Side-chain replacements in a nanobody designed against a clostridial acyl carrier protein

Target, acyl carrier protein from Clostridia: MMFEKIVDKLSEYLKVDKSAITMDTNIRTDLGADSLTVVELLFALEQEYGITIPDDVVESLETVGSLVEYLEKVVK

Starting binder, a 120-residue nanobody: EVQLVESGGGLVQAGGSLRLSCAASGFTVERALTYWYRQAPGKEREWVAAITRPGITQYADSVKGRFTISRDNSKNTVYLQMNSLKPEDTAVYYCNVLTLDPDGNILSYWGQGTQVTVSS

Here is the predicted structure of the unmutated complex.
């Protein structure tokens, strides 16, 4: 459920094929997101779920799976 | 030199409309993420709207359906169209722009703000 929502956002913001995205997909290196795209994506998620993602979480964020796991932990 | 100049604020009656402008120089708005924020007296600054580099827009719940953010790349300007204004929209409105430097680091710029006052 969270995975599907994140994949939808990634497809919208990066124009990538949803079917190619897995939990192991690296957001920066596999999908080509630059730092500003990451900010755009995370801001959208923060506003949608009413949360604030700490800078240390943002800096450690590598894969789609790590983002899914974080959001499942902080969003009900 | 990067400059952001907000304009278009003023006094308007409830139910009225204003269009704010954020005119940029020193970078291109097409390559930037632009936010509008507002700050009412005695309150924390709050996010209002965003437009991304590919043109995806987002709005705070309090303004959805009433405000529209847009961008005119030929004028290097971002707009906030504010319709159906309420006294609660009274605030100083700021544009905030995020860009990348050549090394891929994020640079953030703020305008000086423009006052919007909505009377009942």
């Amino acid at each position: 459920m969270m995975f599907e929502k994140i994949v939808d956002k990634l497809s919208e913001y990066l124009k990538v094929d949803k079917s190619a995205i897995t939990m192991d997909t690296n957001i920066r290196t596999d999908l080509g997101a630059d730092s500003l795209t990451v900010v755009e994506l995370l801001f959208a998620l923060e506003q949608e779920y009413g949360i604030t993602i700490p800078d240390d979480v943002v800096e450690s964020l590598e894969t789609v799976g790590s983002l899914v796991e974080y959001l499942e932990k902080v969003v009900k | 030199e990067v400059q952001l100049v907000e304009s278009g604020g003023g006094l308007v009656q409830a139910g009225g409309s204003l269009r704010l402008s954020c005119a940029a120089s020193g970078f291109t708005v097409e390559r930037a993420l632009t936010y509008w924020y507002r700050q009412a007296p005695g309150k924390e600054r709050e996010w209002v709207a965003a437009i991304t580099r590919p043109g995806i827009t987002q709005y705070a719940d309090s303004v959805k359906g009433r405000f529209t953010i847009s961008r005119d790349n030929s004028k290097n300007t971002v707009y906030l169209q504010m319709n159906s204004l309420k006294p609660e929209d009274t605030a100083v409105y700021y544009c905030n722009v995020l860009t990348l430097d050549p090394d891929g680091n994020i640079l953030s710029y703020w305008g000086q703000g423009t006052q919007v006052t909505v009377s009942s």

The site on the target is mostly helical. It combines nonpolar L36, V39, F43 and A44 with acidic E12, D34 and E40, aromatic Y13, and polar S35, T37 and Q47. The binder meets it with all three CDR loops and framework W47. Numbering is sequential along each chain and follows no antibody scheme.

All structures are computed, so every effect on binding is a prediction, not a measurement. Each mutant is made from and compared with the template, the best design so far.

1. T52→L + P54→S + L98→V is predicted to weaken binding. In CDR2, L52 keeps the contact with target E40 and adds Y13, while S54 loses proline's faint touch on E40. In CDR3, V98 still rests against target L36. These contacts do not explain the decline.

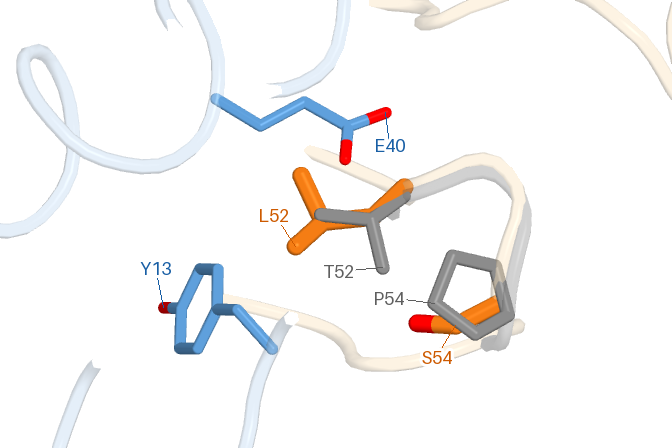
T52→L + P54→S near target Y13 and E40, with old side chains gray, new ones orange and target residues blue. Throughout, dashed lines are the polar contacts of just the one model drawn; the description keeps to bonds found in a majority of the models.

2. I106→V leaves predicted affinity about the same. This CDR3 residue stays against target S35 and trades V39 for L36, apparently an even exchange of nonpolar neighbors. The template keeps I106.

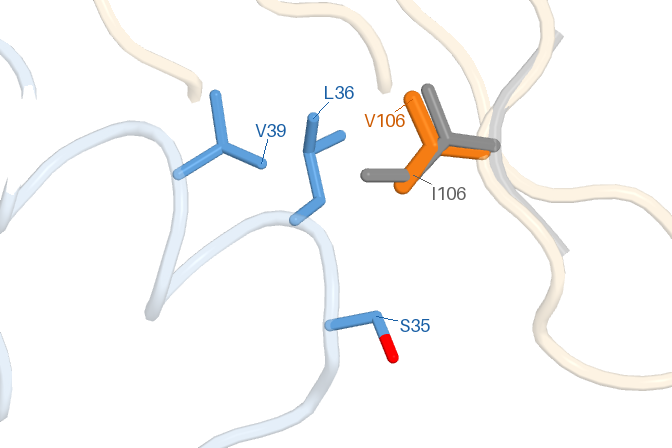
I106→V beside target S35, L36 and V39.

3. I56→S is expected to hurt. The CDR2 isoleucine lies against target E12 and Y13, whereas serine only hydrogen-bonds to E12. Binder Q58 also loses its hydrogen bond to target Y13. The new bond probably cannot make up for reduced contact with the tyrosine.

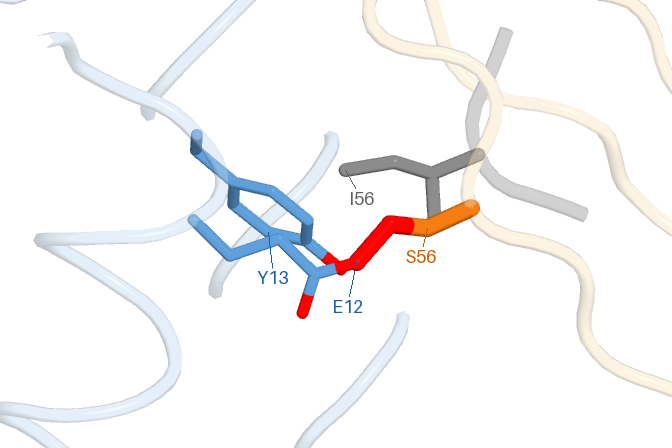
I56→S beside target E12 and Y13.

4. With R53→W, predicted affinity falls sharply. The CDR2 arginine forms salt bridges with target D34 and E40, hydrogen-bonds to T37, lies against L36 and makes a backbone hydrogen bond with E40. Tryptophan merely grazes T37 and E40, and binder L98 loses target L36. A bulky neutral ring seems a poor substitute for a flexible cation between two acids.

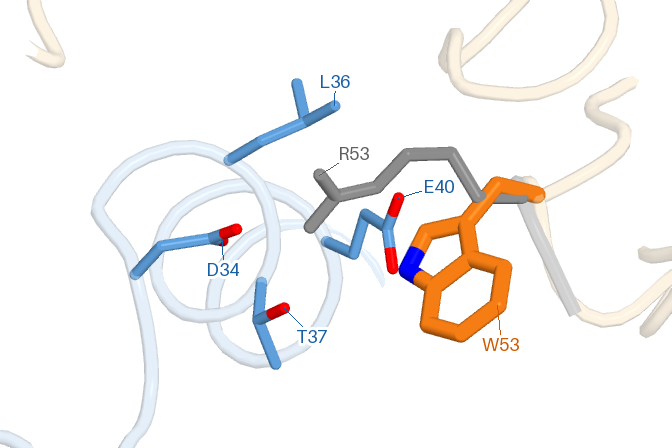
R53→W among target D34, L36, T37 and E40.

5. T52→E + T99→I is computed to be favorable and becomes the template. Binder E52 retains contact with target E40 and now both packs against and hydrogen-bonds to Y13, which may outweigh placing a negative charge near E40. CDR3 position 99 only brushes target L36 before and after. The contacts point to E52, but neither replacement is tested alone.

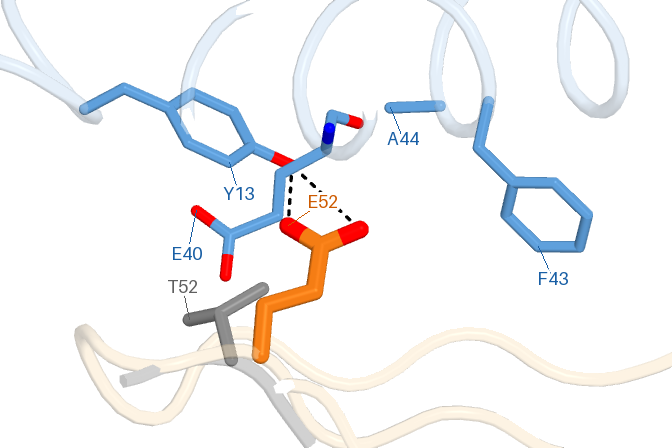
T52→E near target Y13, E40, F43 and A44.

6. L33→V + I56→T + I106→R is predicted to weaken binding greatly. In CDR1, V33 still meets target L36 and E40, but binder T56 gives up the packing against target E12 and Y13. Binder R106 keeps this template's contacts with target S35, L36 and V39 and adds a salt bridge to E59. Lost packing may outweigh that bridge, although the three effects cannot be separated.

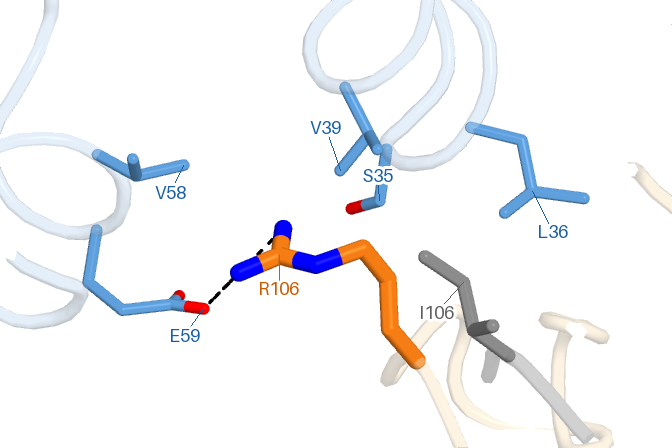
I106→R with target S35, L36, V39, V58 and E59.

7. L98→G is computed to be highly unfavorable. Glycine removes the side chain that rests on target L36, and the binder adopts another pose, with G98 just grazing target F43. Both the missing nonpolar surface and a more flexible CDR3 could contribute.

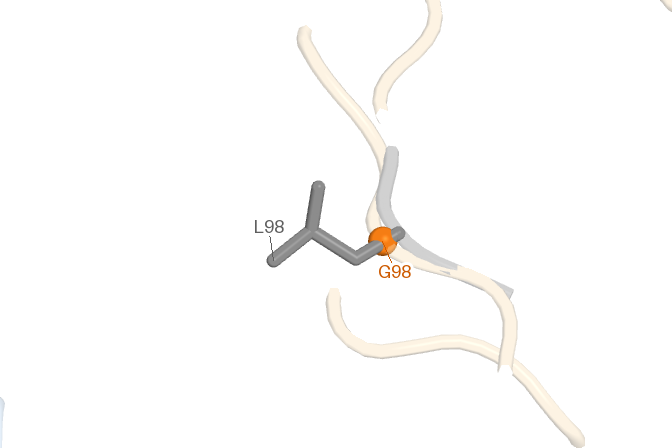
L98→G, with the old binder laid onto the new pose.

8. For L33→N, predicted affinity decreases steeply. Leucine contacts target L36 and E40, while asparagine keeps only L36, and binder R53 loses its backbone hydrogen bond with target E40. Although similar in size, the polar amide probably suits the neighboring target leucine poorly and may unsettle the arginine.

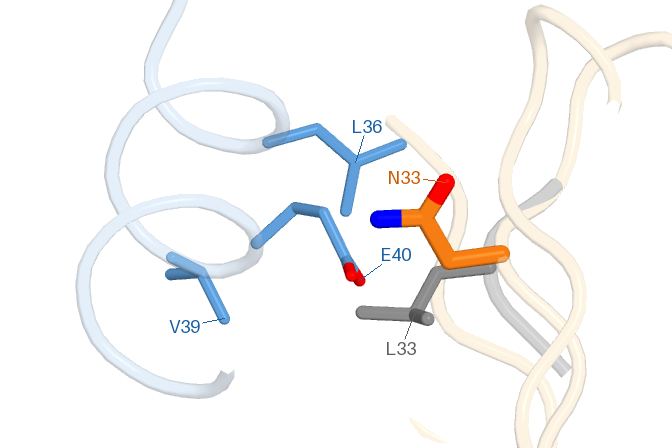
L33→N beside target L36, V39 and E40.

9. I56→V + L98→F + I106→M is expected to hurt considerably. Packing fades to marginal contact between V56 and target E12 and Y13, and between F98 and target L36. Binder M106 keeps target V39 but loses S35 and L36. All three residues remain nonpolar, which suggests that shape matters as well as hydrophobicity.

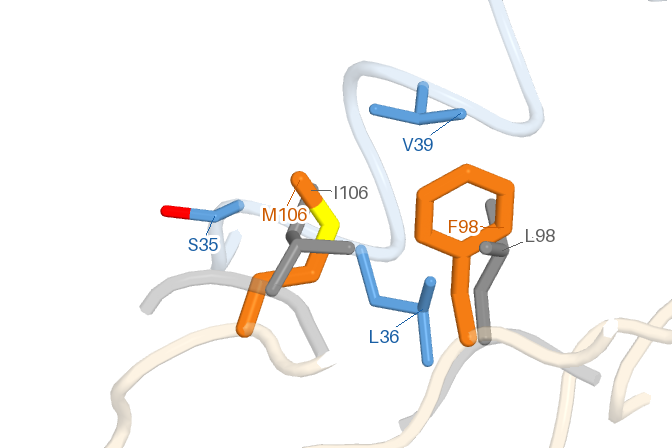
L98→F + I106→M near target S35, L36 and V39.

10. With Q58→F, predicted affinity rises, and the replacement is carried forward. The CDR2 glutamine contacts only target A44 in the template, whereas phenylalanine spans F43, A44 and Q47. The ring probably gains by covering this largely nonpolar helical surface. Elsewhere in the binder, A50 now meets target F43, E52 no longer holds its charge close to target E40, and I56 loses target E12.

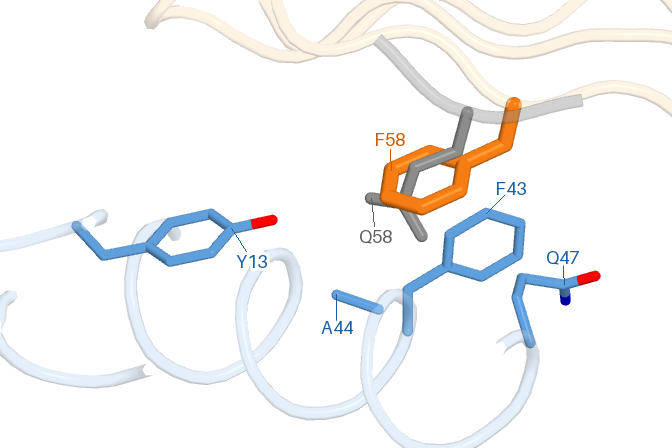
Q58→F with target Y13, F43, A44 and Q47.

11. L33→S + R53→K + I56→H is computed to be strongly unfavorable. Binder S33 hydrogen-bonds to target E40 but leaves L36. K53 retains the salt bridge to target E40 and the hydrogen bond to T37, yet loses D34, L36 and the backbone bond. New hydrogen bonds join binder H56 to target E12 and the binder's G104 backbone to target S35, but they apparently cannot offset the losses.

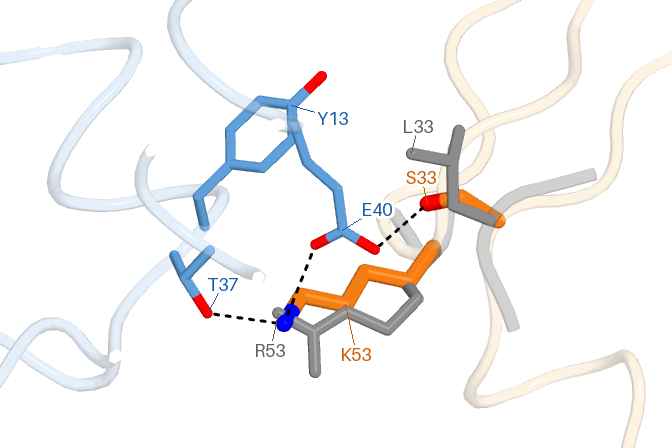
L33→S + R53→K near target Y13, T37 and E40, with the old binder laid onto the new pose.

12. L100→N is predicted to weaken binding substantially. The CDR3 leucine sits against target D34 and L36. With asparagine the pose changes, and the residue meets target Q47 instead. Nonpolar contact here may help hold the binder's orientation.

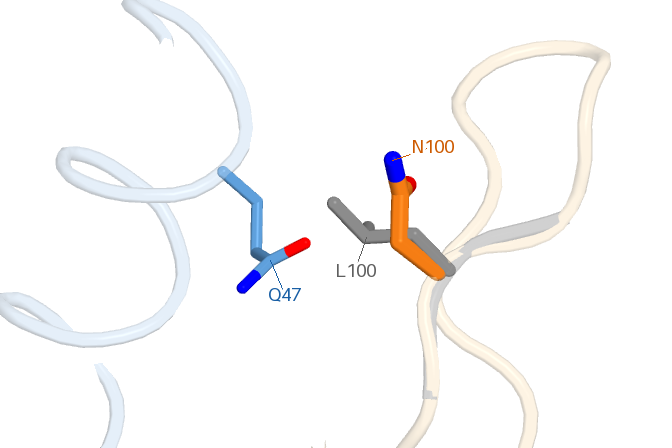
L100→N near target Q47, with the old binder laid onto the new pose.

13. With L33→H, predicted affinity falls a long way. The mutant cannot be placed reliably on the target, so its contacts are unknown. A rigid, polar ring may not fit where leucine meets target L36 and E40.

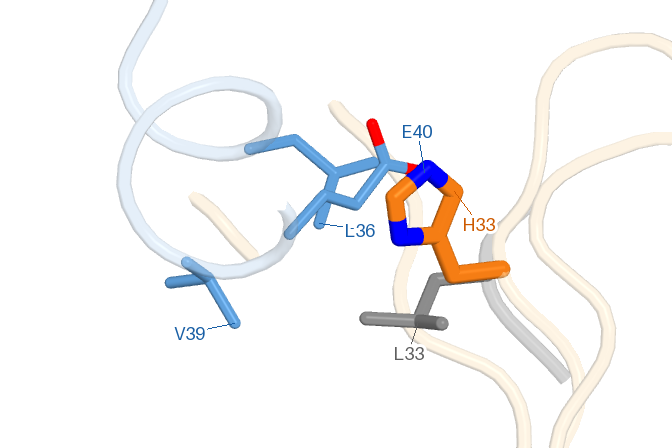
L33→H near target L36, V39 and E40, with the mutant laid onto the template's pose.

14. L100→V + I106→K is expected to hurt severely. The binder again changes pose: position 100 moves from target D34 and L36 to F43, A44 and Q47, and position 106 from target S35 and L36 to Y13. This fits an orienting role for L100, although the lysine could also be responsible.

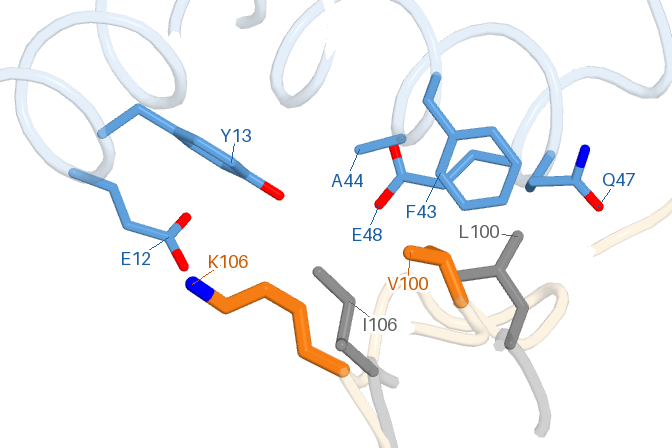
L100→V + I106→K near target E12, Y13, F43, A44, Q47 and E48, with the old binder laid onto the new pose.

15. For P54→I + I56→S + L107→V, predicted affinity increases, and all three replacements enter the template. Proline only skims target Y13 and E40, whereas I54 packs against E12 and Y13. Binder position 56 slips from packing on Y13 to faint contact, and CDR3 position 107 has no stable target contact in either form. I56→S is computed to be unfavorable alone in mutant 3, so I54 plausibly takes over the job of covering the tyrosine.

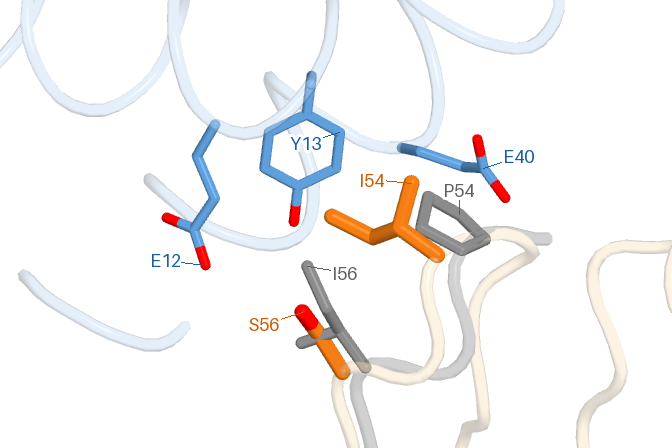
P54→I + I56→S beside target E12, Y13 and E40.

16. L33→I + E52→T + I54→P is computed to be very unfavorable. Binder I33 keeps target L36 and E40 and adds V39, but binder L98 loses L36. Reverting positions 52 and 54 removes the hydrogen bond to target Y13 and the packing against Y13 and E12. With serine now at binder position 56, little covers that patch, a likely cause, though I33 may share the cost.

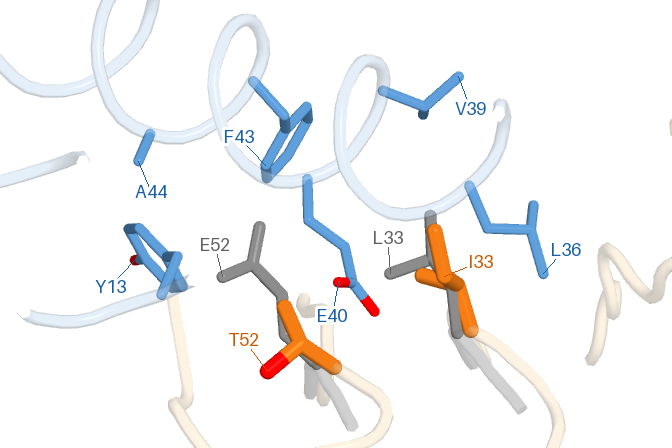
L33→I + E52→T with target Y13, L36, V39, E40, F43 and A44.

17. R53→N is predicted to weaken binding. Asparagine loses both salt bridges and the contacts with target L36 and T37. Binder L98 also leaves target L36, and the charge of binder E52 again lies near target E40. Asparagine does keep the packing and backbone bond with E40 and forms another hydrogen bond to it, which may explain why it costs less than tryptophan.

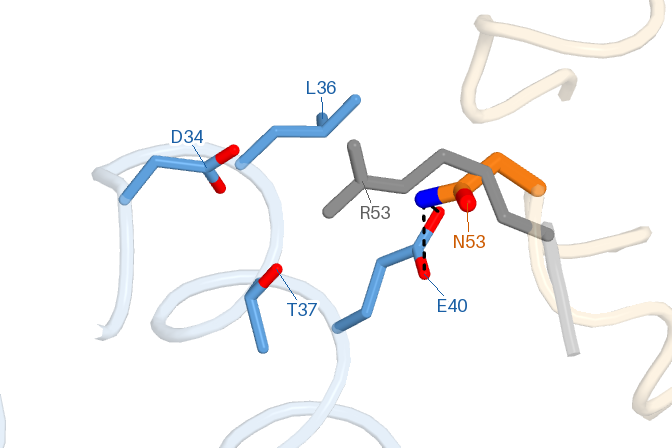
R53→N among target D34, L36, T37 and E40.

The best design overall is mutant 15: EVQLVESGGGLVQAGGSLRLSCAASGFTVERALTYWYRQAPGKEREWVAAIERIGSTFYADSVKGRFTISRDNSKNTVYLQMNSLKPEDTAVYYCNVLILDPDGNIVSYWGQGTQVTVSS

It carries T52→E + P54→I + I56→S + Q58→F + T99→I + L107→V. Its interface is modeled with confidence, and its predicted affinity is far above that of the starting binder.

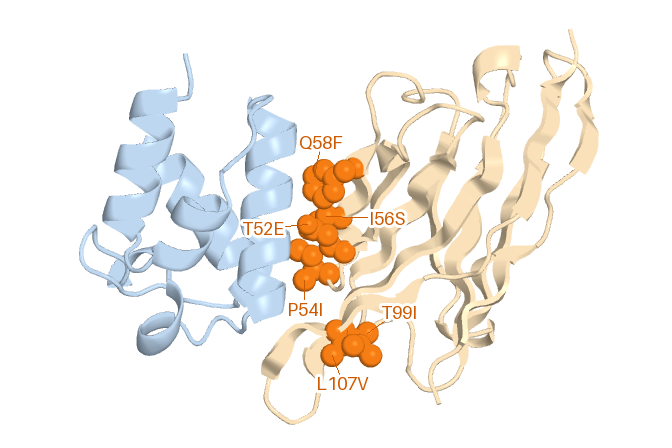
The final complex, with the target pale blue, the binder pale orange and side chains that differ from the start as orange spheres.

Against this target, the predictions favor one well-placed positive charge amid closely fitted nonpolar side chains. Arginine at binder position 53 reaches both target D34 and E40, as no tested alternative does. Leucines at binder positions 33, 98 and 100 gather around target L36, while position 106 accepts isoleucine or valine. The target surface at F43, A44 and Q47 favors phenylalanine at binder position 58, alongside binder Y35, W47 and A50. Target Y13 appears best served by an isoleucine at binder position 54 or 56 and a hydrogen-bond partner such as E52, although the support for I54 and E52 comes from combined replacements.

The predictions argue against replacing binder R53, exchanging those three leucines for polar residues or glycine, and leaving target Y13 uncovered. They also disfavor the mutants that gain a hydrogen bond or salt bridge while giving up nonpolar packing.